# Substitutions in a nanobody against an SsgA family regulator

The target is an SsgA family sporulation/cell division regulator.

Target sequence: MALRYGRADPLAVHIDFPSLVSPDGEDMTWSFARELLAQGLYEPAGIGDVYIWPCGPAYTITEFRNHEGRAVAKFDTPVLRRFLLRSYALVERGGEEVEPALVERLTALLDEA

Starting nanobody, numbered sequentially along the chain: QVQLVESGGGLVQAGGSLRLSCAASGSIPDVNNMGWYRQAPGKQRELVAAINVFELIFYADSVKGRFTISRDNAKNTVYLQMNSLKPGDTAVYYCNLQQYEKPSSDSYWGQGTQVTVSS

Co-folded model of the target and the binder:
Amino acid sequence: MALRYGRADPLAVHIDFPSLVSPDGEDMTWSFARELLAQGLYEPAGIGDVYIWPCGPAYTITEFRNHEGRAVAKFDTPVLRRFLLRSYALVERGGEEVEPALVERLTALLDEA
Amino acid sequence: QVQLVESGGGLVQAGGSLRLSCAASGSIPDVNNMGWYRQAPGKQRELVAAINVFELIFYADSVKGRFTISRDNAKNTVYLQMNSLKPGDTAVYYCNLQQYEKPSSDSYWGQGTQVTVSS
């Protein structure tokens, strides 16, 4: 399993499941809100098909449920915490802005009026 | 403070069943999870199954399909039904209650109950 975050998709985090460990025997990626992960480290949290909750003193459980099935992964909580901290160094929490090109188009539109 | 009292351990033959109970008393936080951990001699304690107050559940891969965790919130009691027991399930089983609230994350443990599965 691998955790990914990048500036190109600043609102989301990704968990990659290689074929050897995935429930279906195929490579999979689960994507969900970074804010959901941040909340789920401290208390049970869920949006849509994704549920995250702290489990005991050392683990955080992530659960993905859709029409095709259910996948559950256990993470060491410090690993997720460090991942979030690194993600915040790339794009600050709450600093996930709208695409700059859209802002420029809206500004141009307002100036023409 | 929270106190945890475990029961239901014992000696059973492979293929048999046991039901563990863990009753929590004291100042129990509203948002928590309870779970069962086990420790075999010379091994680290491992998570077996856990359930939170919203009934979200985790099972270790080694017990899926054989063990069932359930919770009675009115009695603050968690149960572990263990079916199709194998010698590899032999361990001391510990109940845990984990508090979610900040600033501290408090963890409470029972004294453990021995489960021995003979071949």
């Amino acid at each position: 399993m691998a955790l990914r975050y990048g500036r190109a998709d600043p609102l989301a985090v990704h968990i990659d499941f290689p074929s050897l460990v995935s429930p279906d025997g195929e490579d999979m990626t689960w994507s969900f809100a970074r804010e959901l992960l941040a909340q789920g480290l401290y208390e049970p949290a869920g949006i849509g098909d994704v549920y995250i909750w702290p489990c005991g003193p050392a683990y955080t459980i992530t659960e993905f449920r859709n029409h095709e099935g259910r996948a559950v992964a256990k993470f060491d909580t410090p690993v997720l915490r460090r991942f979030l901290l690194r993600s915040y160094a790339l794009v600050e929490r709450g600093g996930e802005e709208v695409e700059p090109a859209l802002v420029e188009r809206l500004t141009a539109l307002l100036d023409e009026a | 403070q929270v106190q945890l009292v475990e029961s239901g351990g014992g000696l059973v033959q492979a293929g048999g069943s046991l039901r563990l109970s863990c009753a929590a008393s004291g100042s129990i936080p509203d948002v928590n999870n309870m779970g069962w951990y086990r420790q075999a001699p010379g091994k680290q304690r491992e998570l077996v199954a856990a359930i939170n107050v919203f009934e979200l559940i985790f099972y270790a891969d080694s017990v899926k399909g054989r063990f069932t965790i359930s919770r009675d919130n009115a009695k603050n009691t968690v149960y572990l039904q263990m079916n199709s027991l194998k010698p590899g399930d032999t361990a001391v089983y510990y109940c845990n209650l984990q508090q979610y609230e900040k600033p501290s994350s408090d963890s409470y443990w029972g004294q453990g109950t021995q489960v021995t599965v003979s071949s």

All structures and binding outcomes here are computational predictions, and none has been measured.

## Design 1: N33Y and F58I

Binder Asn33, in CDR1, touches target Trp53 and Cys55 and hydrogen-bonds to the backbone of Pro54 and Gly56. Binder Phe58, in CDR2, lies against target Trp53, Ile61, Val72 and Lys74. What do tyrosine and isoleucine do in their places?

Result: Predicted affinity is far lower than for the starting nanobody, which remains the reference. No reliable bound structure emerges, and the two effects cannot be separated.

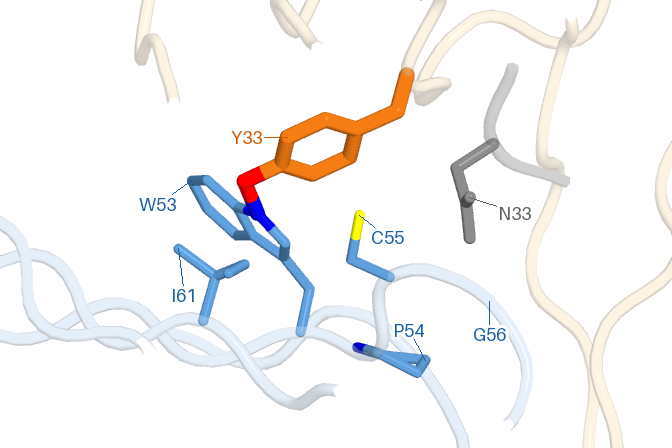
N33Y beside target Trp53, Pro54, Cys55 and Gly56, with the old side chain gray, the new one orange and target residues blue. In every panel, a dashed line is a polar contact in that particular model; the text goes by what most predictions agree on, which may be fewer bonds.

## Design 2: L56I and F58I

Binder Leu56, also in CDR2, shares target Trp53 with binder Phe58. What if both become isoleucine?

Result: The design is predicted to bind much worse and cannot be placed confidently on the target. Isoleucine is hydrophobic too, so shape may matter at one or both positions.

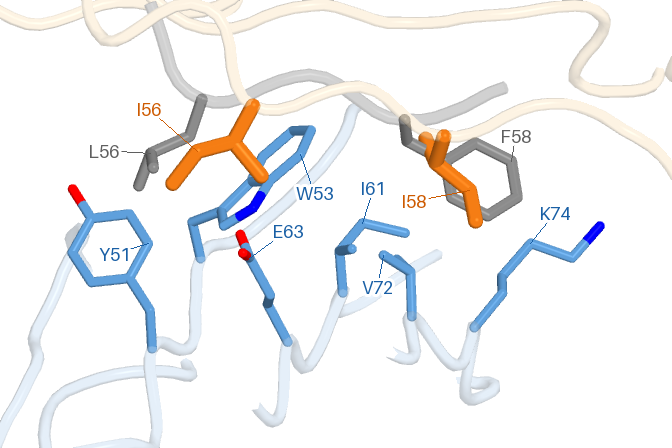
L56I and F58I among target Tyr51, Trp53, Ile61, Val72 and Lys74.

## Design 3: F54L and F58A

Binder Phe54, in CDR2, rests on target Pro44, while binder Phe58 covers the strands around target Ile61. What follows when leucine and alanine replace these rings?

Result: The pair is expected to hurt greatly, and the binding geometry is uncertain. Lost nonpolar surface at either site is a plausible cause.

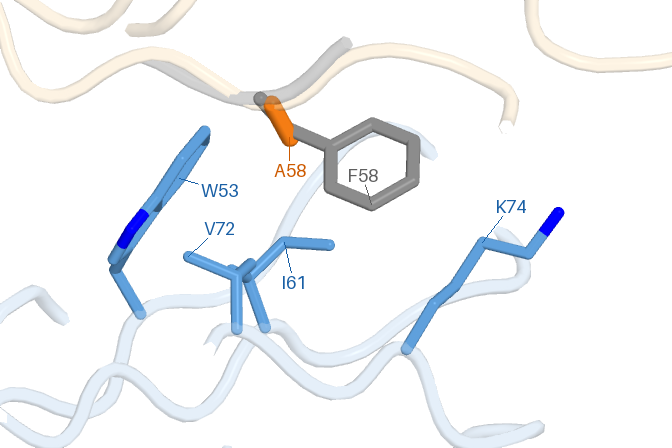
F58A near target Trp53, Ile61, Val72 and Lys74.

## Design 4: I57Y

Binder Ile57, in CDR2, only grazes target Trp53 and Arg70. How does tyrosine compare?

Result: Predicted affinity is higher, and this design becomes the reference. Tyr57 lies against target Arg70 and hydrogen-bonds to it through the binder backbone. An aromatic ring suits arginine's flat, charged end and may steady that bond.

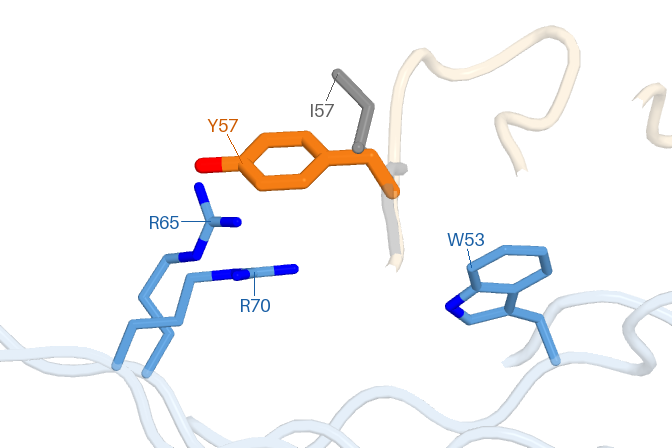
I57Y with target Trp53, Arg65 and Arg70.

## Design 5: L56N and Y57W

Binder Leu56 touches target Trp53, and binder Tyr57 engages target Arg70. What happens with asparagine and tryptophan?

Result: Predicted affinity is about the same, so the reference stands. Asn56 touches target Tyr51 as well as Trp53, and Trp57 keeps both interactions with target Arg70. The preserved contacts probably explain the tolerance.

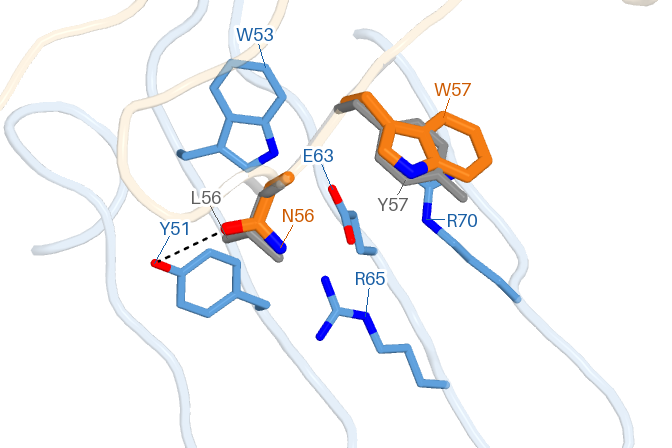
L56N and Y57W near target Tyr51, Trp53 and Arg70.

## Design 6: Y100I

Binder Tyr100, in CDR3, contacts target Glu43, Pro44 and Pro54 and hydrogen-bonds to the Pro54 backbone. How does isoleucine fare?

Result: It is predicted to destabilize the complex greatly. Ile100 touches the same residues but lacks the hydrogen bond, a likely cause. Elsewhere, binder Gln98 gains a bond to the target Gly56 backbone, and binder Asn33 loses touch with target Cys55.

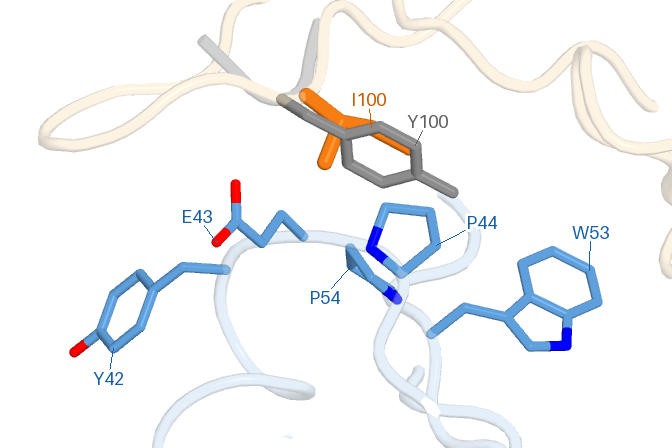
Y100I beside target Glu43, Pro44 and Pro54.

## Design 7: K102D

Binder Lys102, in CDR3, touches target Tyr42 in the starting model but has no consistent partner in the reference. What does reversing its charge do?

Result: Predicted binding is essentially unchanged, and lysine stays. Aspartate finds no steady contact either, which may be why charge matters little here.

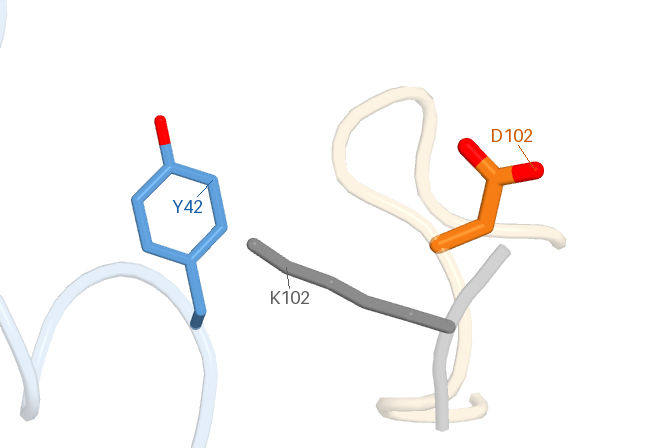
K102D with target Tyr42.

## Design 8: N33M

Binder Asn33 touches target Trp53 and Cys55 and bonds to the backbone of Pro54 and Gly56. What does methionine do there?

Result: Predicted affinity is much lower. Met33 keeps the packing but neither hydrogen bond, and binder Asn52 loses contact with target Trp53. This stretch of target backbone seems to need a compact polar partner.

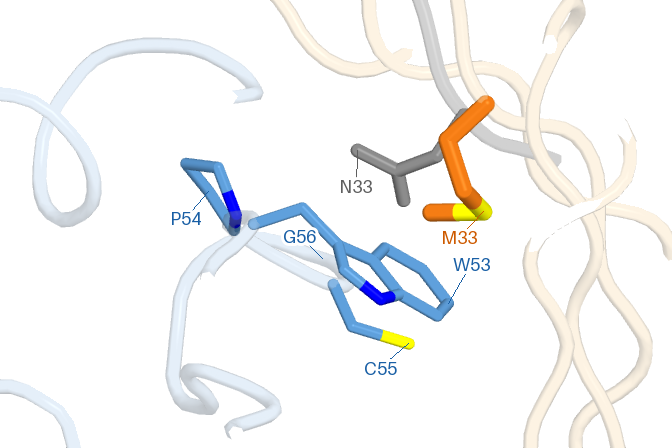
N33M beside target Trp53, Pro54, Cys55 and Gly56.

## Design 9: A50V and L56I

Binder Ala50 and Leu56, both in CDR2, sit against target Trp53. What if they become valine and isoleucine?

Result: The nanobody is predicted to bind far worse, with no dependable model of the complex. Both new side chains branch near the backbone, and either might crowd the target's ring.

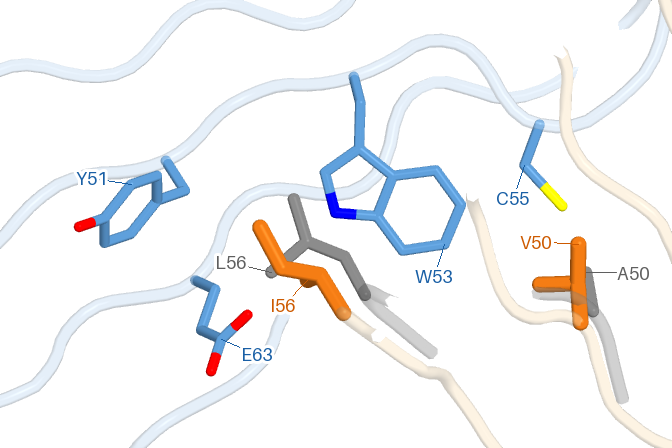
A50V and L56I around target Tyr51, Trp53 and Cys55.

## Design 10: N52L and Y57L

Binder Asn52, in CDR2, contacts target Trp53, while binder Tyr57 lies on target Arg70. What does leucine at both positions do?

Result: The pair is expected to hurt severely. The modelled placement is too uncertain for contacts to explain why.

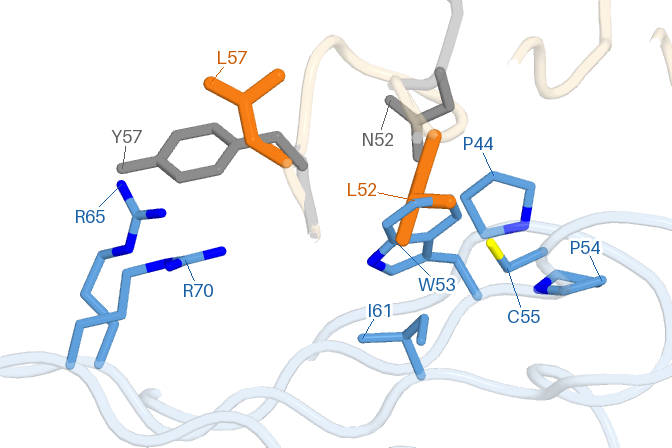
N52L and Y57L, overlaid on the reference pose, near target Trp53 and Arg70.

## Design 11: L56I and Y57V

Binder Leu56 meets target Trp53, and binder Tyr57 meets target Arg70. How do isoleucine and valine compare?

Result: Predicted affinity is far lower. Ile56 touches target Tyr51 and Trp53, but Val57 merely brushes target Trp53 and Glu63. Losing the interactions with target Arg70 is a likely cause, though L56I may contribute.

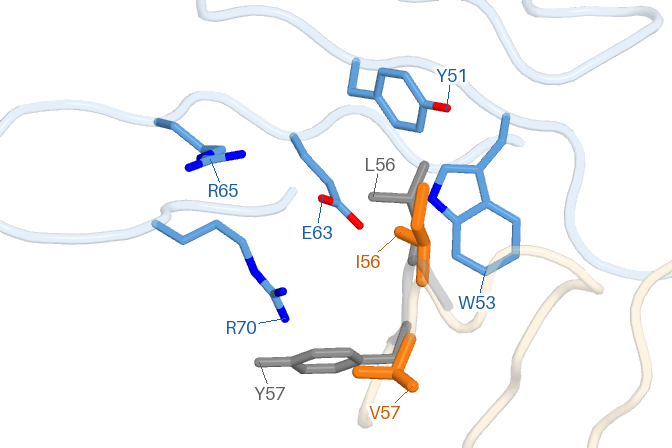
L56I and Y57V with target Tyr51, Trp53, Glu63 and Arg70.

## Design 12: N33R and Y100L

Binder Asn33 and Tyr100 both hydrogen-bond to the backbone of target Pro54. What happens with arginine and leucine?

Result: Together they are predicted to destabilize the complex severely, leaving no trustworthy bound arrangement. Arginine may be too long, and leucine's side chain cannot hydrogen-bond, but neither effect is isolated.

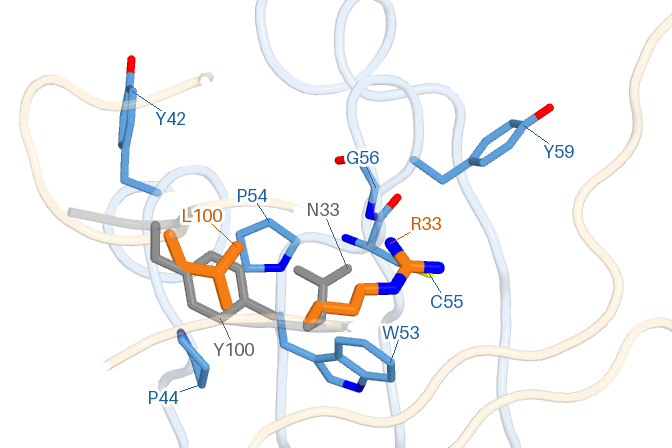
N33R and Y100L, overlaid on the reference pose, near target Pro44, Trp53, Pro54 and Gly56.

## Design 13: N52K

Binder Asn52 sits against target Trp53. What does lysine do here?

Result: This design is predicted to bind much worse, and its position on the target is unresolved. A long, charged side chain probably fits poorly beside the tryptophan.

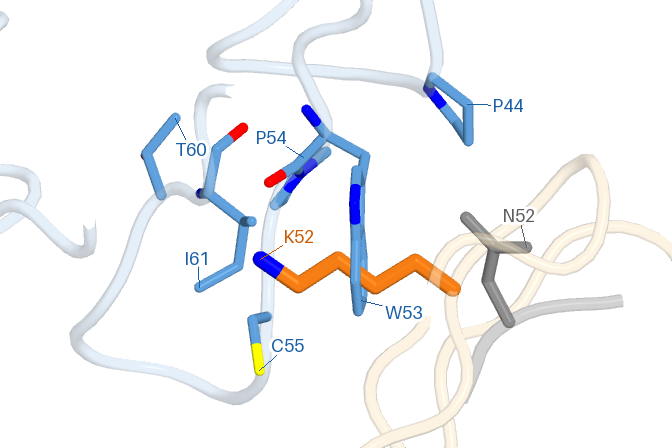
N52K, overlaid on the reference pose, near target Pro44, Trp53 and Pro54.

## Design 14: Y57P and Q98E

Binder Tyr57 bonds through its backbone to target Arg70, and binder Gln98, in CDR3, touches target Gly56 and Pro57. What follows with proline and glutamate?

Result: Predicted affinity is much lower, and no convincing complex appears. Proline restricts the backbone and lacks an amide hydrogen, so it may disturb the bond, though glutamate's charge could also matter.

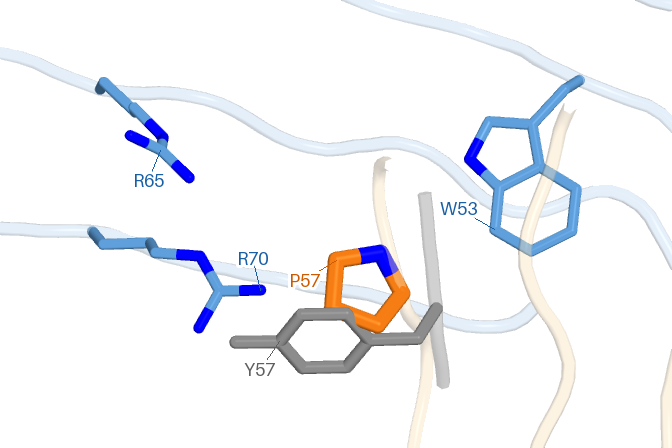
Y57P with target Trp53, Arg65 and Arg70.

## Design 15: K102W and S107F

In CDR3, binder Lys102 lacks a steady partner, and binder Ser107 touches target Pro57. What do two aromatic side chains do?

Result: They are predicted to stabilize the complex, and both join the reference. Trp102 lies against target Tyr42, and Phe107 covers target Gly56 and Pro57. Added nonpolar contact from either ring could explain the gain. Binder Gln98 trades packing on target Gly56 for a hydrogen bond to its backbone, while binder Asn33 loses its own bond there and its contact with target Cys55.

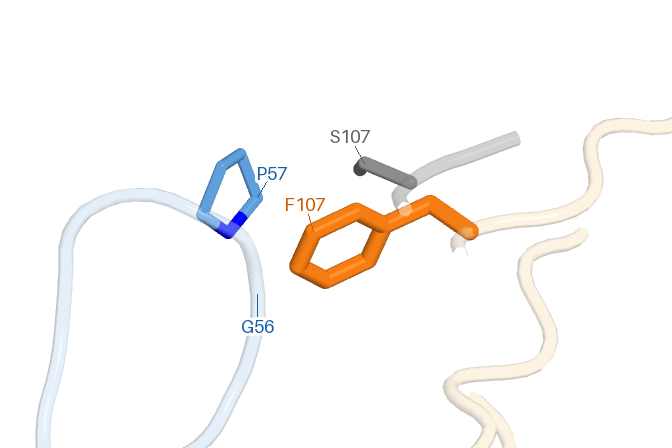
S107F beside target Gly56 and Pro57.

## Design 16: Y57R and F107Y

Binder Tyr57 engages target Arg70, and binder Phe107 covers target Gly56 and Pro57. How do arginine and tyrosine fare?

Result: The pair is expected to hurt greatly. Tyr107 keeps those contacts, but Arg57 leaves target Arg70 and only skims Trp53, while binder Phe58 loses target Val72. Repulsion between the arginines is plausible, although F107Y is not tested separately.

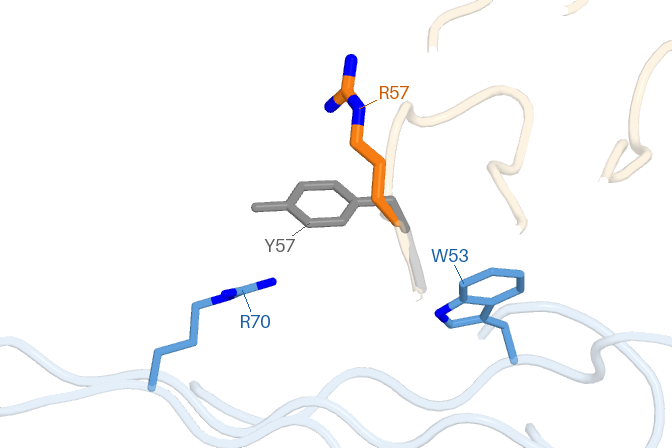
Y57R with target Trp53 and Arg70.

## Design 17: F58E

Binder Phe58 now rests on target Ile61, Val72 and Lys74. What does glutamate do at this patch?

Result: Predicted affinity is far lower, with no reliable bound structure. Although glutamate could pair with the lysine, the patch probably favors a broad nonpolar ring.

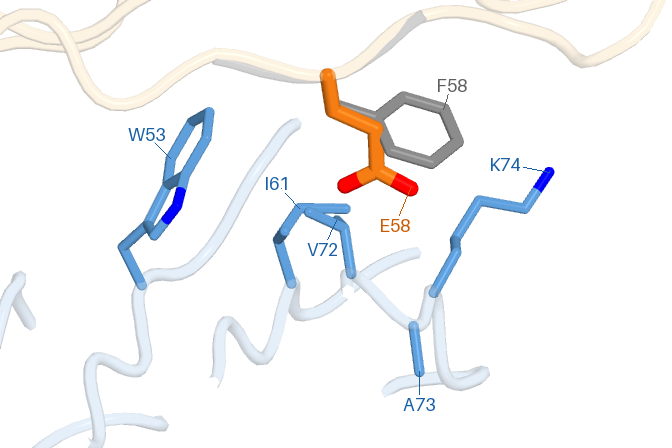
F58E, overlaid on the reference pose, near target Trp53, Ile61, Val72 and Lys74.

## Design 18: Y57W

Binder Tyr57 lies against target Arg70 and bonds to it. What does tryptophan do on its own?

Result: The design is predicted to bind about equally well, and tyrosine stays. Trp57 preserves both interactions, suggesting that either ring serves.

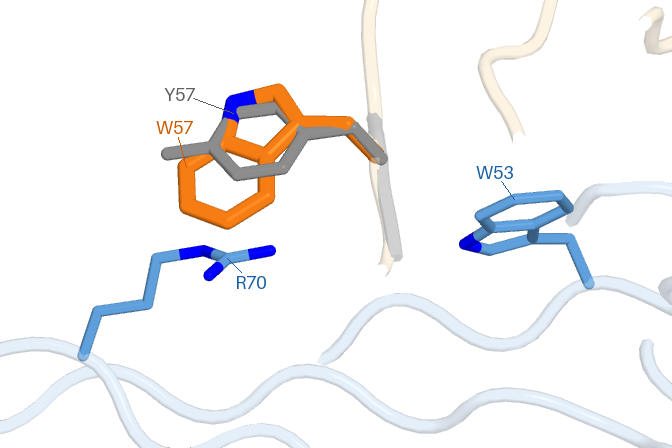
Y57W with target Trp53 and Arg70.

## Which design is best overall?

Design 15, carrying I57Y, K102W and S107F, is the final reference. It is predicted to bind better than the starting nanobody, and its interface is modelled confidently.

Final sequence: QVQLVESGGGLVQAGGSLRLSCAASGSIPDVNNMGWYRQAPGKQRELVAAINVFELYFYADSVKGRFTISRDNAKNTVYLQMNSLKPGDTAVYYCNLQQYEWPSSDFYWGQGTQVTVSS

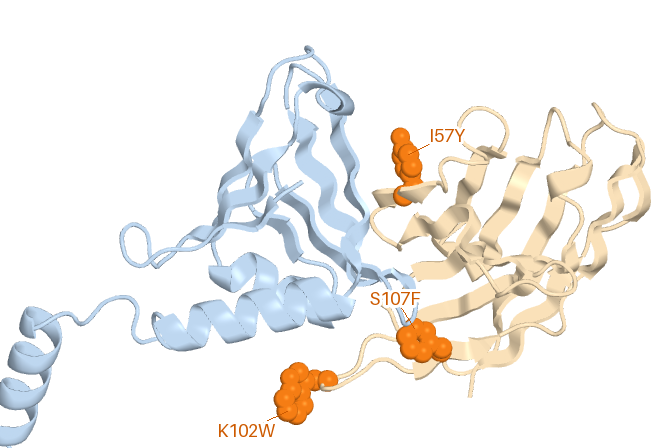
The final complex, with the target pale blue, the binder pale orange and the side chains from I57Y, K102W and S107F as orange spheres.

## What does this target want from a binder?

The predictions favor a close fit around target Trp53, supplied by binder Asn33, Ala50, Asn52 and leucine or asparagine at 56. They also favor keeping binder Asn33 and Tyr100 as hydrogen-bond partners for the target Pro54 backbone.

Around this center they favor aromatic rings: binder Tyr57 or Trp57 on target Arg70, binder Phe58 on target Ile61, Val72 and Lys74, and binder Trp102 and Phe107, supported only as a pair, on target Tyr42 and Pro57.

The predictions argue against nonpolar replacements such as N33M and Y100I, and against the charges introduced by N52K and F58E. Every design that removes the aromatic ring at binder position 57 or 58, or includes L56I, also has much lower predicted affinity, although most carry a second substitution that may share the blame.